# Shaping a nanobody against Hha

The nanobody covers a largely helical face of Hha, the hemolysin expression modulator of Gammaproteobacteria, where hydrophobic side chains lie among charged and polar ones beside the C-terminal tail. Every structure here is predicted, and every effect on binding is judged from those models rather than measured.

Target sequence: MEVKTKEDWLYQFRRCSSRETLEKVISHTRYKLTLAELEAFNSAVDHRLAELTMNKLYDRVPASVWKYVT

Starting nanobody: EVQLVESGGGLVQPGRSLTLSCAASGFTFSFSVRGWYRQAPGKQRELVAAITLFGTKYADSVKGRFTISRDNAKNSIYLQMNSLRPEDTALYYCAKYRRAGALSFDESDVNYWGQGTQVTVSS

Residues are numbered sequentially along each chain, without an antibody numbering scheme. Each variant is made from the incumbent, the best design so far.

## Thr28Asp and Leu103Phe

With Thr28Asp and Leu103Phe, does the binder become less sticky toward Hha? Yes, it is predicted to be less sticky.

In the starting design, Thr28 in CDR1 only grazes Hha's Arg19 and Glu23, and Leu103 in CDR3 brushes Hha's Glu39 and Asn42. The variant has no reliable pose. An aspartate might be repelled by Glu23, but its effect cannot be separated from the phenylalanine's. Neither is kept.

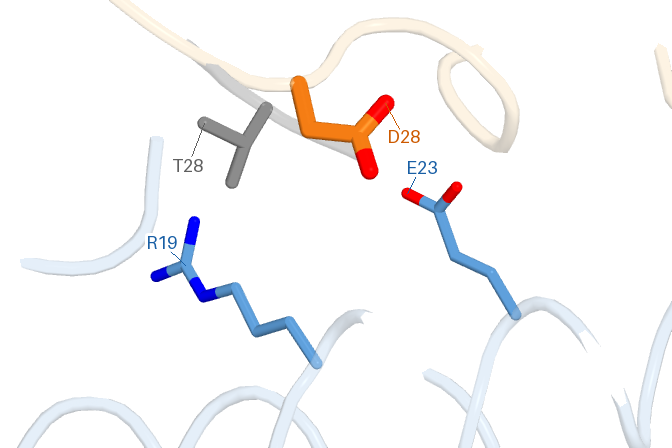
Thr28Asp, laid onto the earlier pose near Hha's Arg19 and Glu23, with the old side chain gray, the new one orange and target residues blue. The close-ups each come from a single predicted structure, whose polar contacts are dashed; some don't hold up in repeat predictions, and the text doesn't count them.

## Leu103Tyr

Which direction does affinity move with Leu103Tyr? Nowhere; the predicted affinity stays about where it is.

Where leucine hardly reaches the target, tyrosine rests against Hha's Asn42 and hydrogen-bonds to it. A bond at the rim may merely replace one made with water, so an added contact need not be a gain. Leu103 stays.

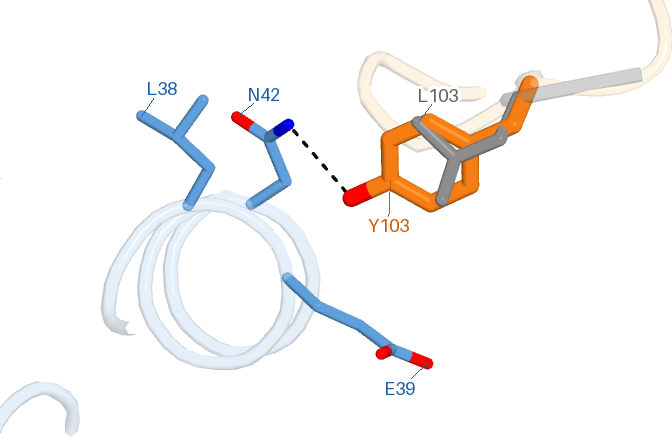
Leu103Tyr beside Hha's Leu38, Glu39 and Asn42.

## Phe31Tyr and Leu53Thr

Do Phe31Tyr and Leu53Thr leave binding intact? No, they impair predicted binding.

Phe31 in CDR1 lies along Hha's Glu23, Ile26, Ser27 and Arg30, while Leu53 in CDR2 meets Hha's Ile26, Arg30 and Phe41. The variant cannot be placed with confidence. Both mutations add a hydroxyl near the nonpolar Ile26, which may be costly to bury, and both are dropped.

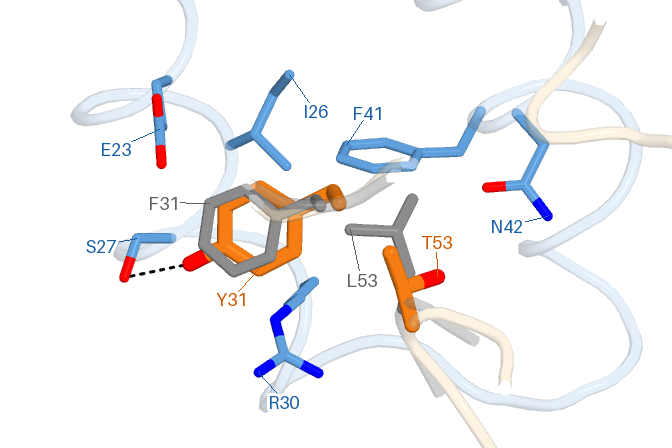
Phe31Tyr and Leu53Thr with Hha's Glu23, Ile26, Ser27, Arg30 and Phe41.

## Ser32Leu and Arg98Pro

Up, down or flat: how do Ser32Leu and Arg98Pro affect binding? Up, by prediction.

Ser32 in CDR1 has no lasting contact, whereas leucine reaches Hha's Leu49, Val69 and Thr70. In CDR3, proline gives up the arginine's hydrogen bond to the backbone of Hha's Trp66, but still leans on that residue and adds Val69. Nearby, the binder's Lys96 shifts its hydrogen bond from the backbone of Thr70 to that of Val69, and its Asn111 bonds there too.

Better nonpolar cover beside the tail is a plausible reason, though neither mutation can take the credit alone. This variant becomes the incumbent.

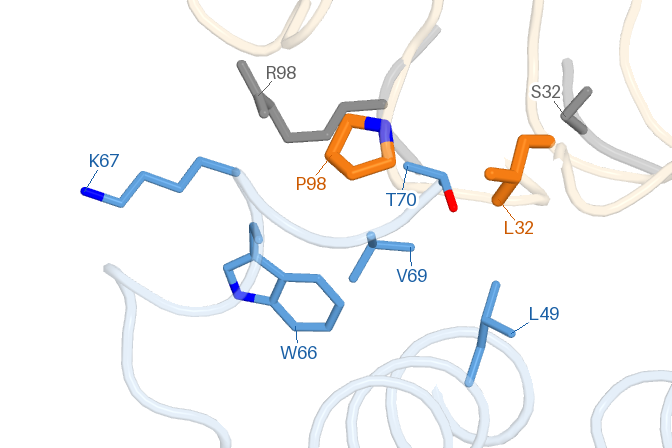
Ser32Leu and Arg98Pro among Hha's Leu49, Trp66, Val69 and Thr70.

## Pro98Val and Asn111Leu

Is there any binding penalty from Pro98Val with Asn111Leu? Yes, a large predicted penalty.

Pro98 sits against Hha's Trp66 and Val69, and Asn111, also in CDR3, hydrogen-bonds to the backbones of both. A leucine side chain cannot make such bonds, and valine lacks the ring with which proline restrains a loop. Either loss could explain why no convincing pose emerges. The incumbent stands.

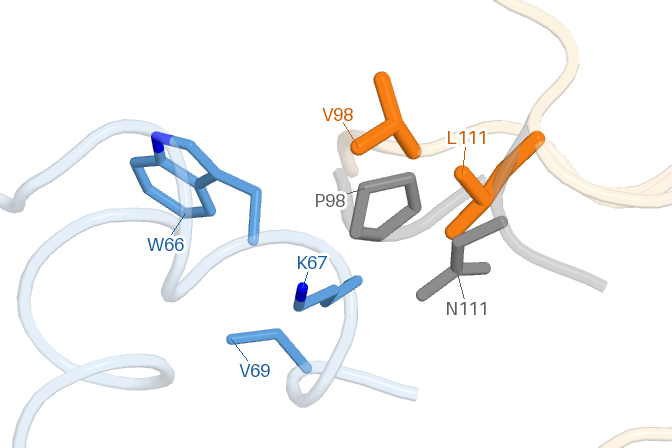
Pro98Val and Asn111Leu near Hha's Trp66, Lys67 and Val69.

## Leu53Phe and Asp106Arg

Does binding get worse or better with Leu53Phe and Asp106Arg? Most likely neither, according to the prediction.

The incumbent's Leu53 touches Hha's Arg30 and Phe41, and the bulkier phenylalanine keeps only Arg30. Position 106 in CDR3 has no persistent contact before or after, so its charge reversal probably matters little to Hha. Neither mutation is carried forward.

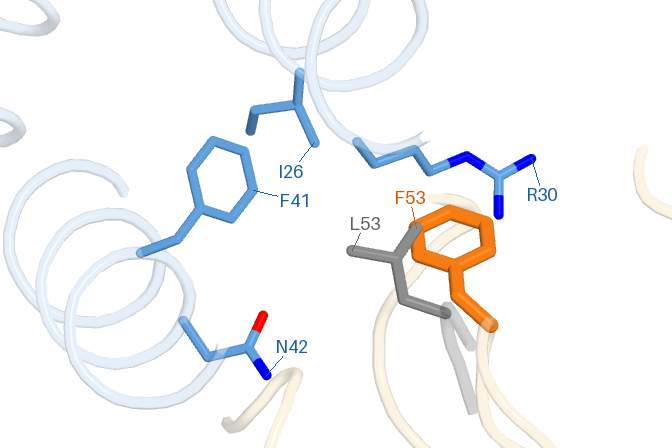
Leu53Phe beside Hha's Ile26, Arg30, Phe41 and Asn42.

## Phe54Trp

Does Phe54Trp make the binder less sticky? No, it is predicted to become stickier.

In the incumbent, Phe54 in CDR2 contacts Hha's Leu38 and Asn42. Tryptophan keeps both, extends over Hha's Arg30, Leu33 and Phe41, and hydrogen-bonds to Asn42. Its broad ring system with an NH donor seems well suited to a greasy patch with a polar edge. This gain belongs to a single mutation, and Trp54 joins the incumbent.

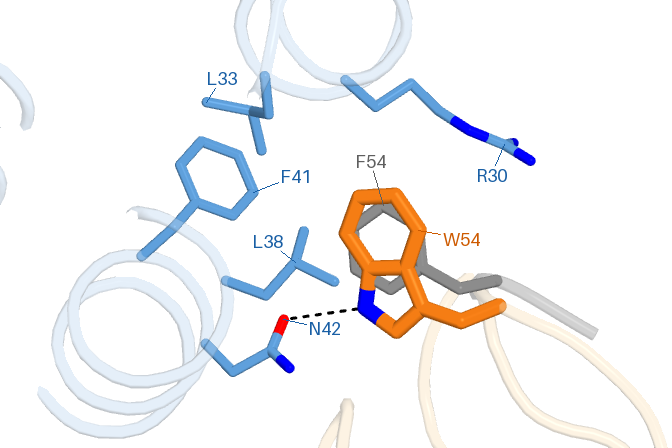
Phe54Trp with Hha's Arg30, Leu33, Leu38, Phe41 and Asn42.

## Trp54Phe and Arg99Gly

Which way does affinity move with Trp54Phe and Arg99Gly? Steeply downward, in the prediction.

The variant gives up the tryptophan's broad contact and removes the CDR3 side chain that lies against Hha's Asp46 and Trp66. It finds no dependable pose. Because the previous incumbent docks with Phe54, suspicion for that further loss falls on glycine, which may also loosen the loop. Trp54 and Arg99 stay.

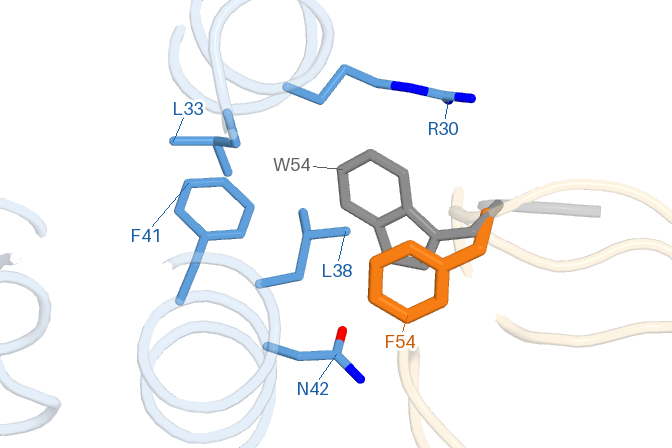
Trp54Phe against Hha's Arg30, Leu33, Leu38, Phe41 and Asn42.

## Phe29Met

Does Phe29Met leave binding intact? No, it severely impairs modelled binding.

Phe29 in CDR1 nestles among Hha's Leu22, Glu23, Ile26 and Leu49, and its backbone hydrogen-bonds to that of Hha's Thr70. Methionine holds no steady contact, and the contacts of the binder's Phe31, Leu32 and Pro98 change as well. Hydrophobicity alone appears insufficient here, perhaps because a flat, rigid ring seats the whole loop. Phe29 is retained.

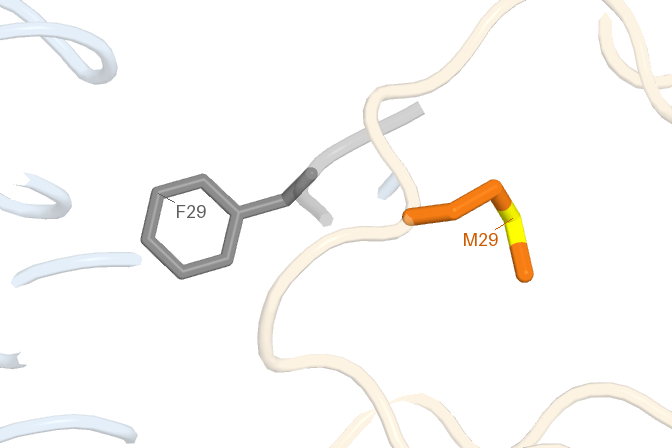
Phe29Met, with the old binder laid onto the new pose and no target residue close enough to draw.

## Thr28Val and Leu32Met

Up, down or flat: what do Thr28Val and Leu32Met do to binding? Up, as computed.

Valine, like the threonine before it, only skims the target. The incumbent's Leu32 touches Hha's Leu49 and Thr70, and methionine adds Val69, although the binder's Pro98 loses its own contact there. Elsewhere in CDR1, Phe27, Phe29 and Ser30 gain packing against Hha's Thr70, Arg19 and Glu23, respectively.

The loop seems to settle more closely, through either mutation or both. The pair enters the incumbent.

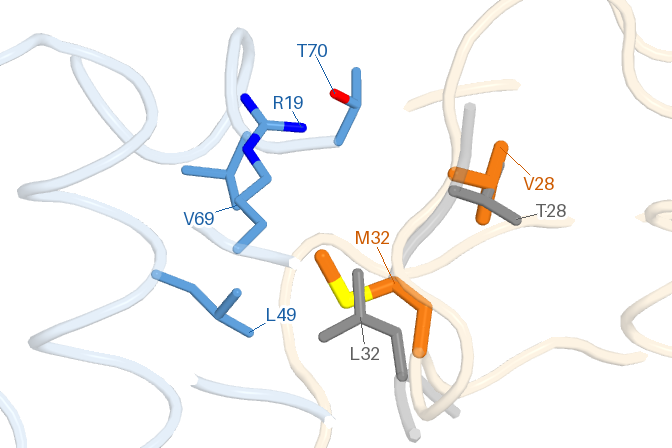
Thr28Val and Leu32Met near Hha's Arg19, Leu49, Val69 and Thr70.

## Phe27Trp and Phe29Leu

Any binding penalty from Phe27Trp with Phe29Leu? Yes, a heavy one is predicted.

Phe27 rests on Hha's Arg19 and Thr70, whereas tryptophan lies against Hha's Glu20. Leucine at 29 keeps the target's Arg19 and Leu49 but loses Leu22, Glu23 and Ile26, and the binder's Ser30 and Phe31 lose packing too. Both mutated positions keep their backbone hydrogen bonds to Thr70, which suggests that the trouble lies in side-chain fit. The variant is set aside.

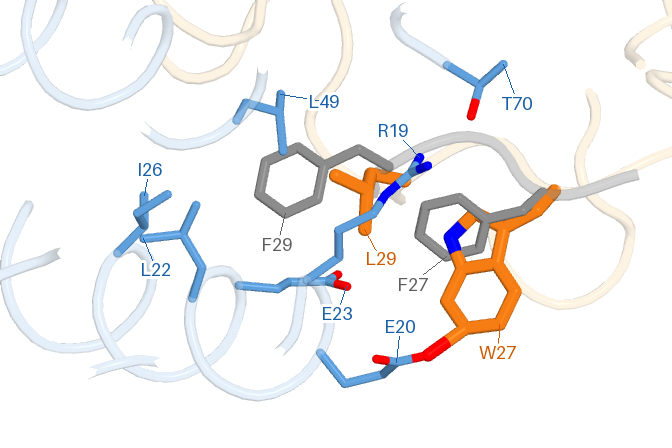
Phe27Trp and Phe29Leu among Hha's Arg19, Glu20, Leu22, Glu23, Ile26, Leu49 and Thr70.

## Phe27Trp and Arg99Ile

Is binding worse or better with Phe27Trp and Arg99Ile? Most likely far worse, the prediction says.

Phe27 spans Hha's Arg19 and Thr70, and Arg99 spans Hha's Asp46 and Trp66, but no trustworthy pose shows what their replacements do. Tryptophan may be too bulky, or branched, nonpolar isoleucine may sit poorly beside the aspartate. Phe27Trp has now appeared in two failing pairs, but not alone. The incumbent is unchanged.

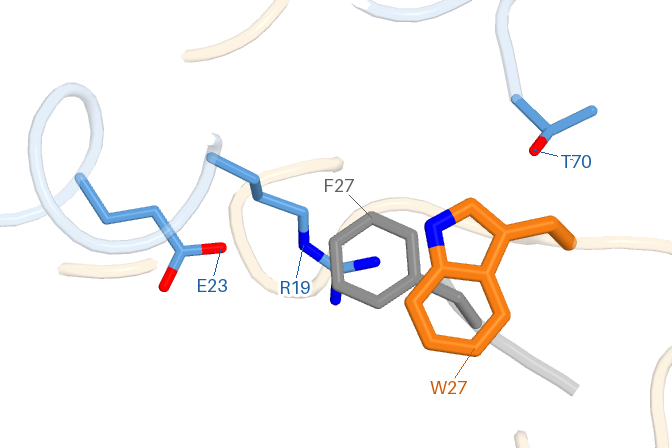
Phe27Trp beside Hha's Arg19, Glu23 and Thr70.

## Arg99Tyr and Ala102Asn

With Arg99Tyr and Ala102Asn, does the binder lose stickiness? No, it is expected to become stickier.

Tyrosine stays against Hha's Asp46 while giving up Trp66. Farther along CDR3, Ala102 scarcely reaches Asp46, but Asn102 hydrogen-bonds to it through the binder's backbone. The pair may shape the loop so that its backbone NH groups better face the carboxylate. A positive charge at 99 is apparently dispensable, and both mutations pass into the incumbent.

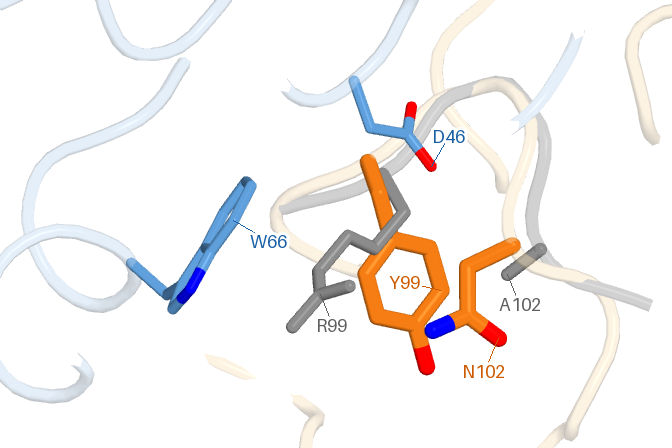
Arg99Tyr and Ala102Asn with Hha's Asp46 and Trp66.

## Lys96Thr and Pro98Phe

Where does affinity go with Lys96Thr and Pro98Phe? Sharply downward, as modelled.

Lys96 in CDR3 hydrogen-bonds to the backbone of Hha's Val69 and lies against Thr70, while Pro98 meets Hha's Trp66. Threonine is probably too short to replace the lysine, and phenylalanine may crowd Trp66 or reshape the loop. Without a credible pose these remain guesses, and neither mutation is adopted.

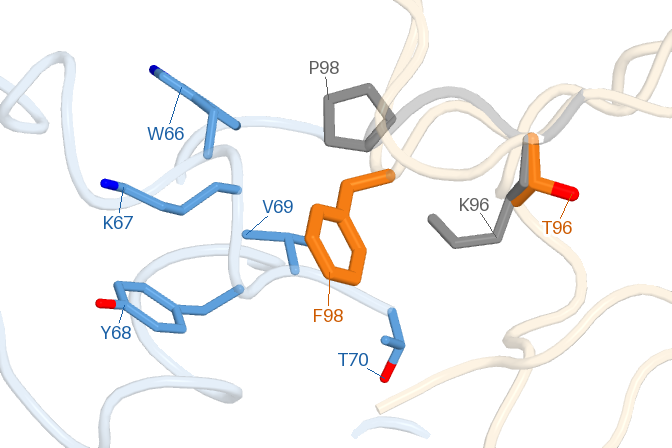
Lys96Thr and Pro98Phe, laid onto the earlier pose beside Hha's Trp66 through Thr70.

## Ser30Gly and Tyr99Ser

Does binding come through Ser30Gly and Tyr99Ser intact? No, it is predicted to suffer greatly.

Ser30 both touches and hydrogen-bonds to Hha's Glu23, whereas glycine offers only a backbone bond. Serine at 99 trades packing against Hha's Asp46 for a hydrogen bond. Meanwhile, the binder's Asn102 loses its bond to Asp46, and its Asn111 loses one to the backbone of Hha's Lys67. The smaller residues may leave both loops less well supported, and the incumbent holds.

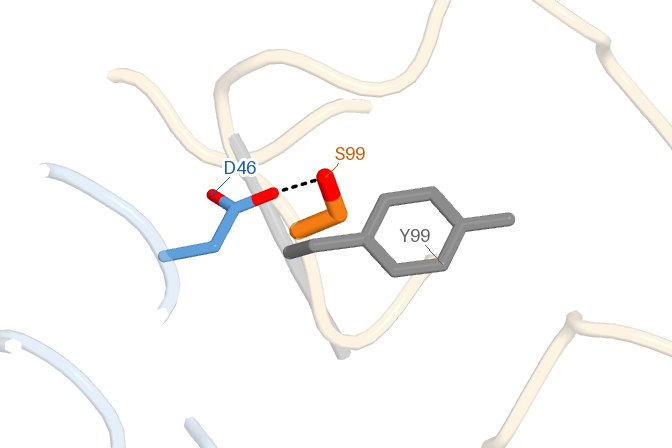
Tyr99Ser next to Hha's Asp46.

## Phe29Ile and Pro98Ala

Up, down or flat: how does binding respond to Phe29Ile and Pro98Ala? Down, by a wide predicted margin.

Phe29 contacts Hha's Arg19, Glu23, Ile26 and Leu49, and Pro98 contacts Hha's Trp66. The variant's placement is uncertain. Losing the ring at 29 is a likely cause, in line with the methionine and leucine variants, though alanine may also relax CDR3. Both mutations are discarded.

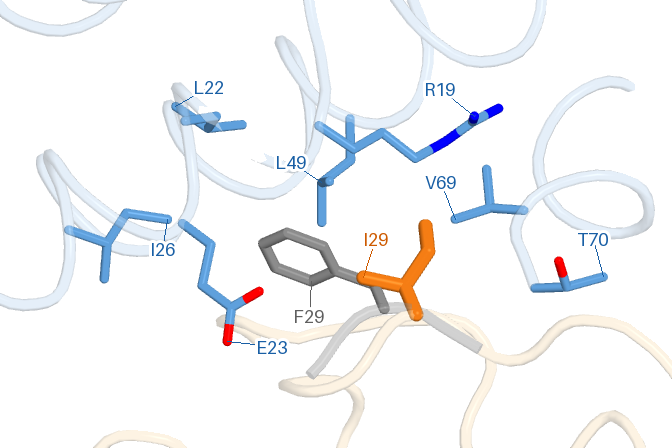
Phe29Ile among Hha's Arg19, Leu22, Glu23, Ile26 and Leu49.

## Phe31Gln and Trp54Phe

Do Phe31Gln and Trp54Phe carry any binding penalty? Yes, the computed penalty is large.

Glutamine exchanges the ring's packing along Hha's Glu23, Ile26, Ser27 and Arg30 for a hydrogen bond to Ser27. Phenylalanine at 54 retreats to Hha's Leu38 and Asn42, without the tryptophan's hydrogen bond. The earlier single mutation at 54 suggests that this reversal costs something, and lost packing at 31 plausibly adds to it. The incumbent remains.

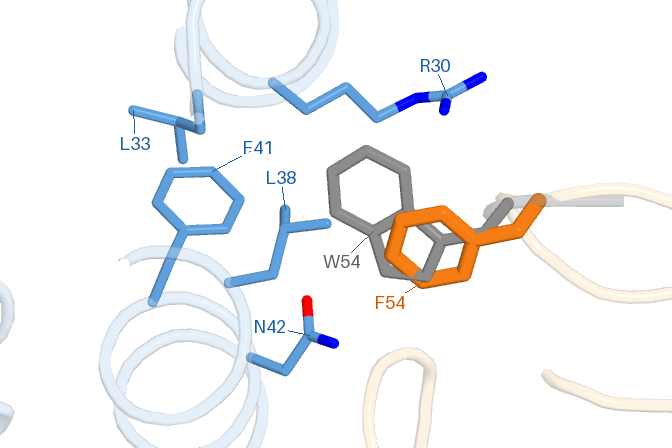
Trp54Phe beside Hha's Arg30, Leu33, Leu38, Phe41 and Asn42.

## The design with Thr28Val, Ser32Met, Phe54Trp, Arg98Pro, Arg99Tyr and Ala102Asn

The best design overall carries these six mutations. Its interface is modelled with confidence, and its predicted binding is far better than the starting nanobody's.

Final nanobody: EVQLVESGGGLVQPGRSLTLSCAASGFVFSFMVRGWYRQAPGKQRELVAAITLWGTKYADSVKGRFTISRDNAKNSIYLQMNSLRPEDTALYYCAKYPYAGNLSFDESDVNYWGQGTQVTVSS

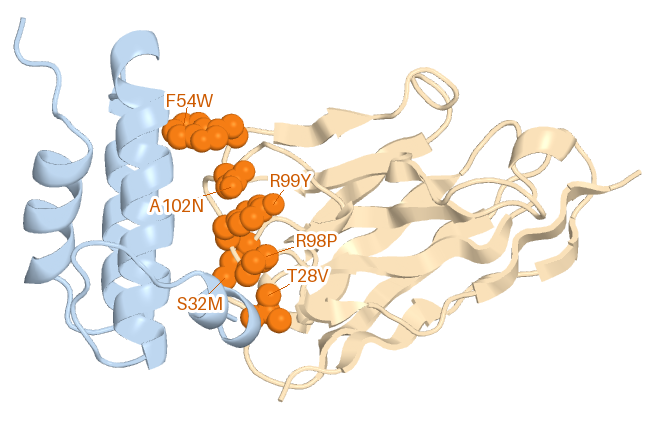
The whole final complex, with Hha pale blue, the binder pale orange and the side chains that differ from the start as orange spheres.

Along Hha's helices, the predictions favor aromatic side chains on the binder. The clearest evidence is for Phe29, between the target's Ile26 and Leu49, and Trp54, over the target's Leu33, Leu38, Phe41 and Asn42. Paired mutations also support keeping the binder's Phe27 and Phe31, with Ser30 to bond to Hha's Glu23.

Around Hha's tail, they favor a long nonpolar side chain such as methionine at binder position 32, proline at 98, and the polar Lys96 and Asn111 to engage the target's backbone. Hha's Asp46 is met by the backbone of binder residues 100 to 102, best in the design that pairs Tyr99 with Asn102.

The predictions argue against replacing the ring at binder position 29 with an aliphatic chain and, less directly, against shrinking 99 or trading broad packing for a lone hydrogen bond. Larger rings at 53 or 103 and a charge reversal at 106 bring no expected benefit in the variants tried.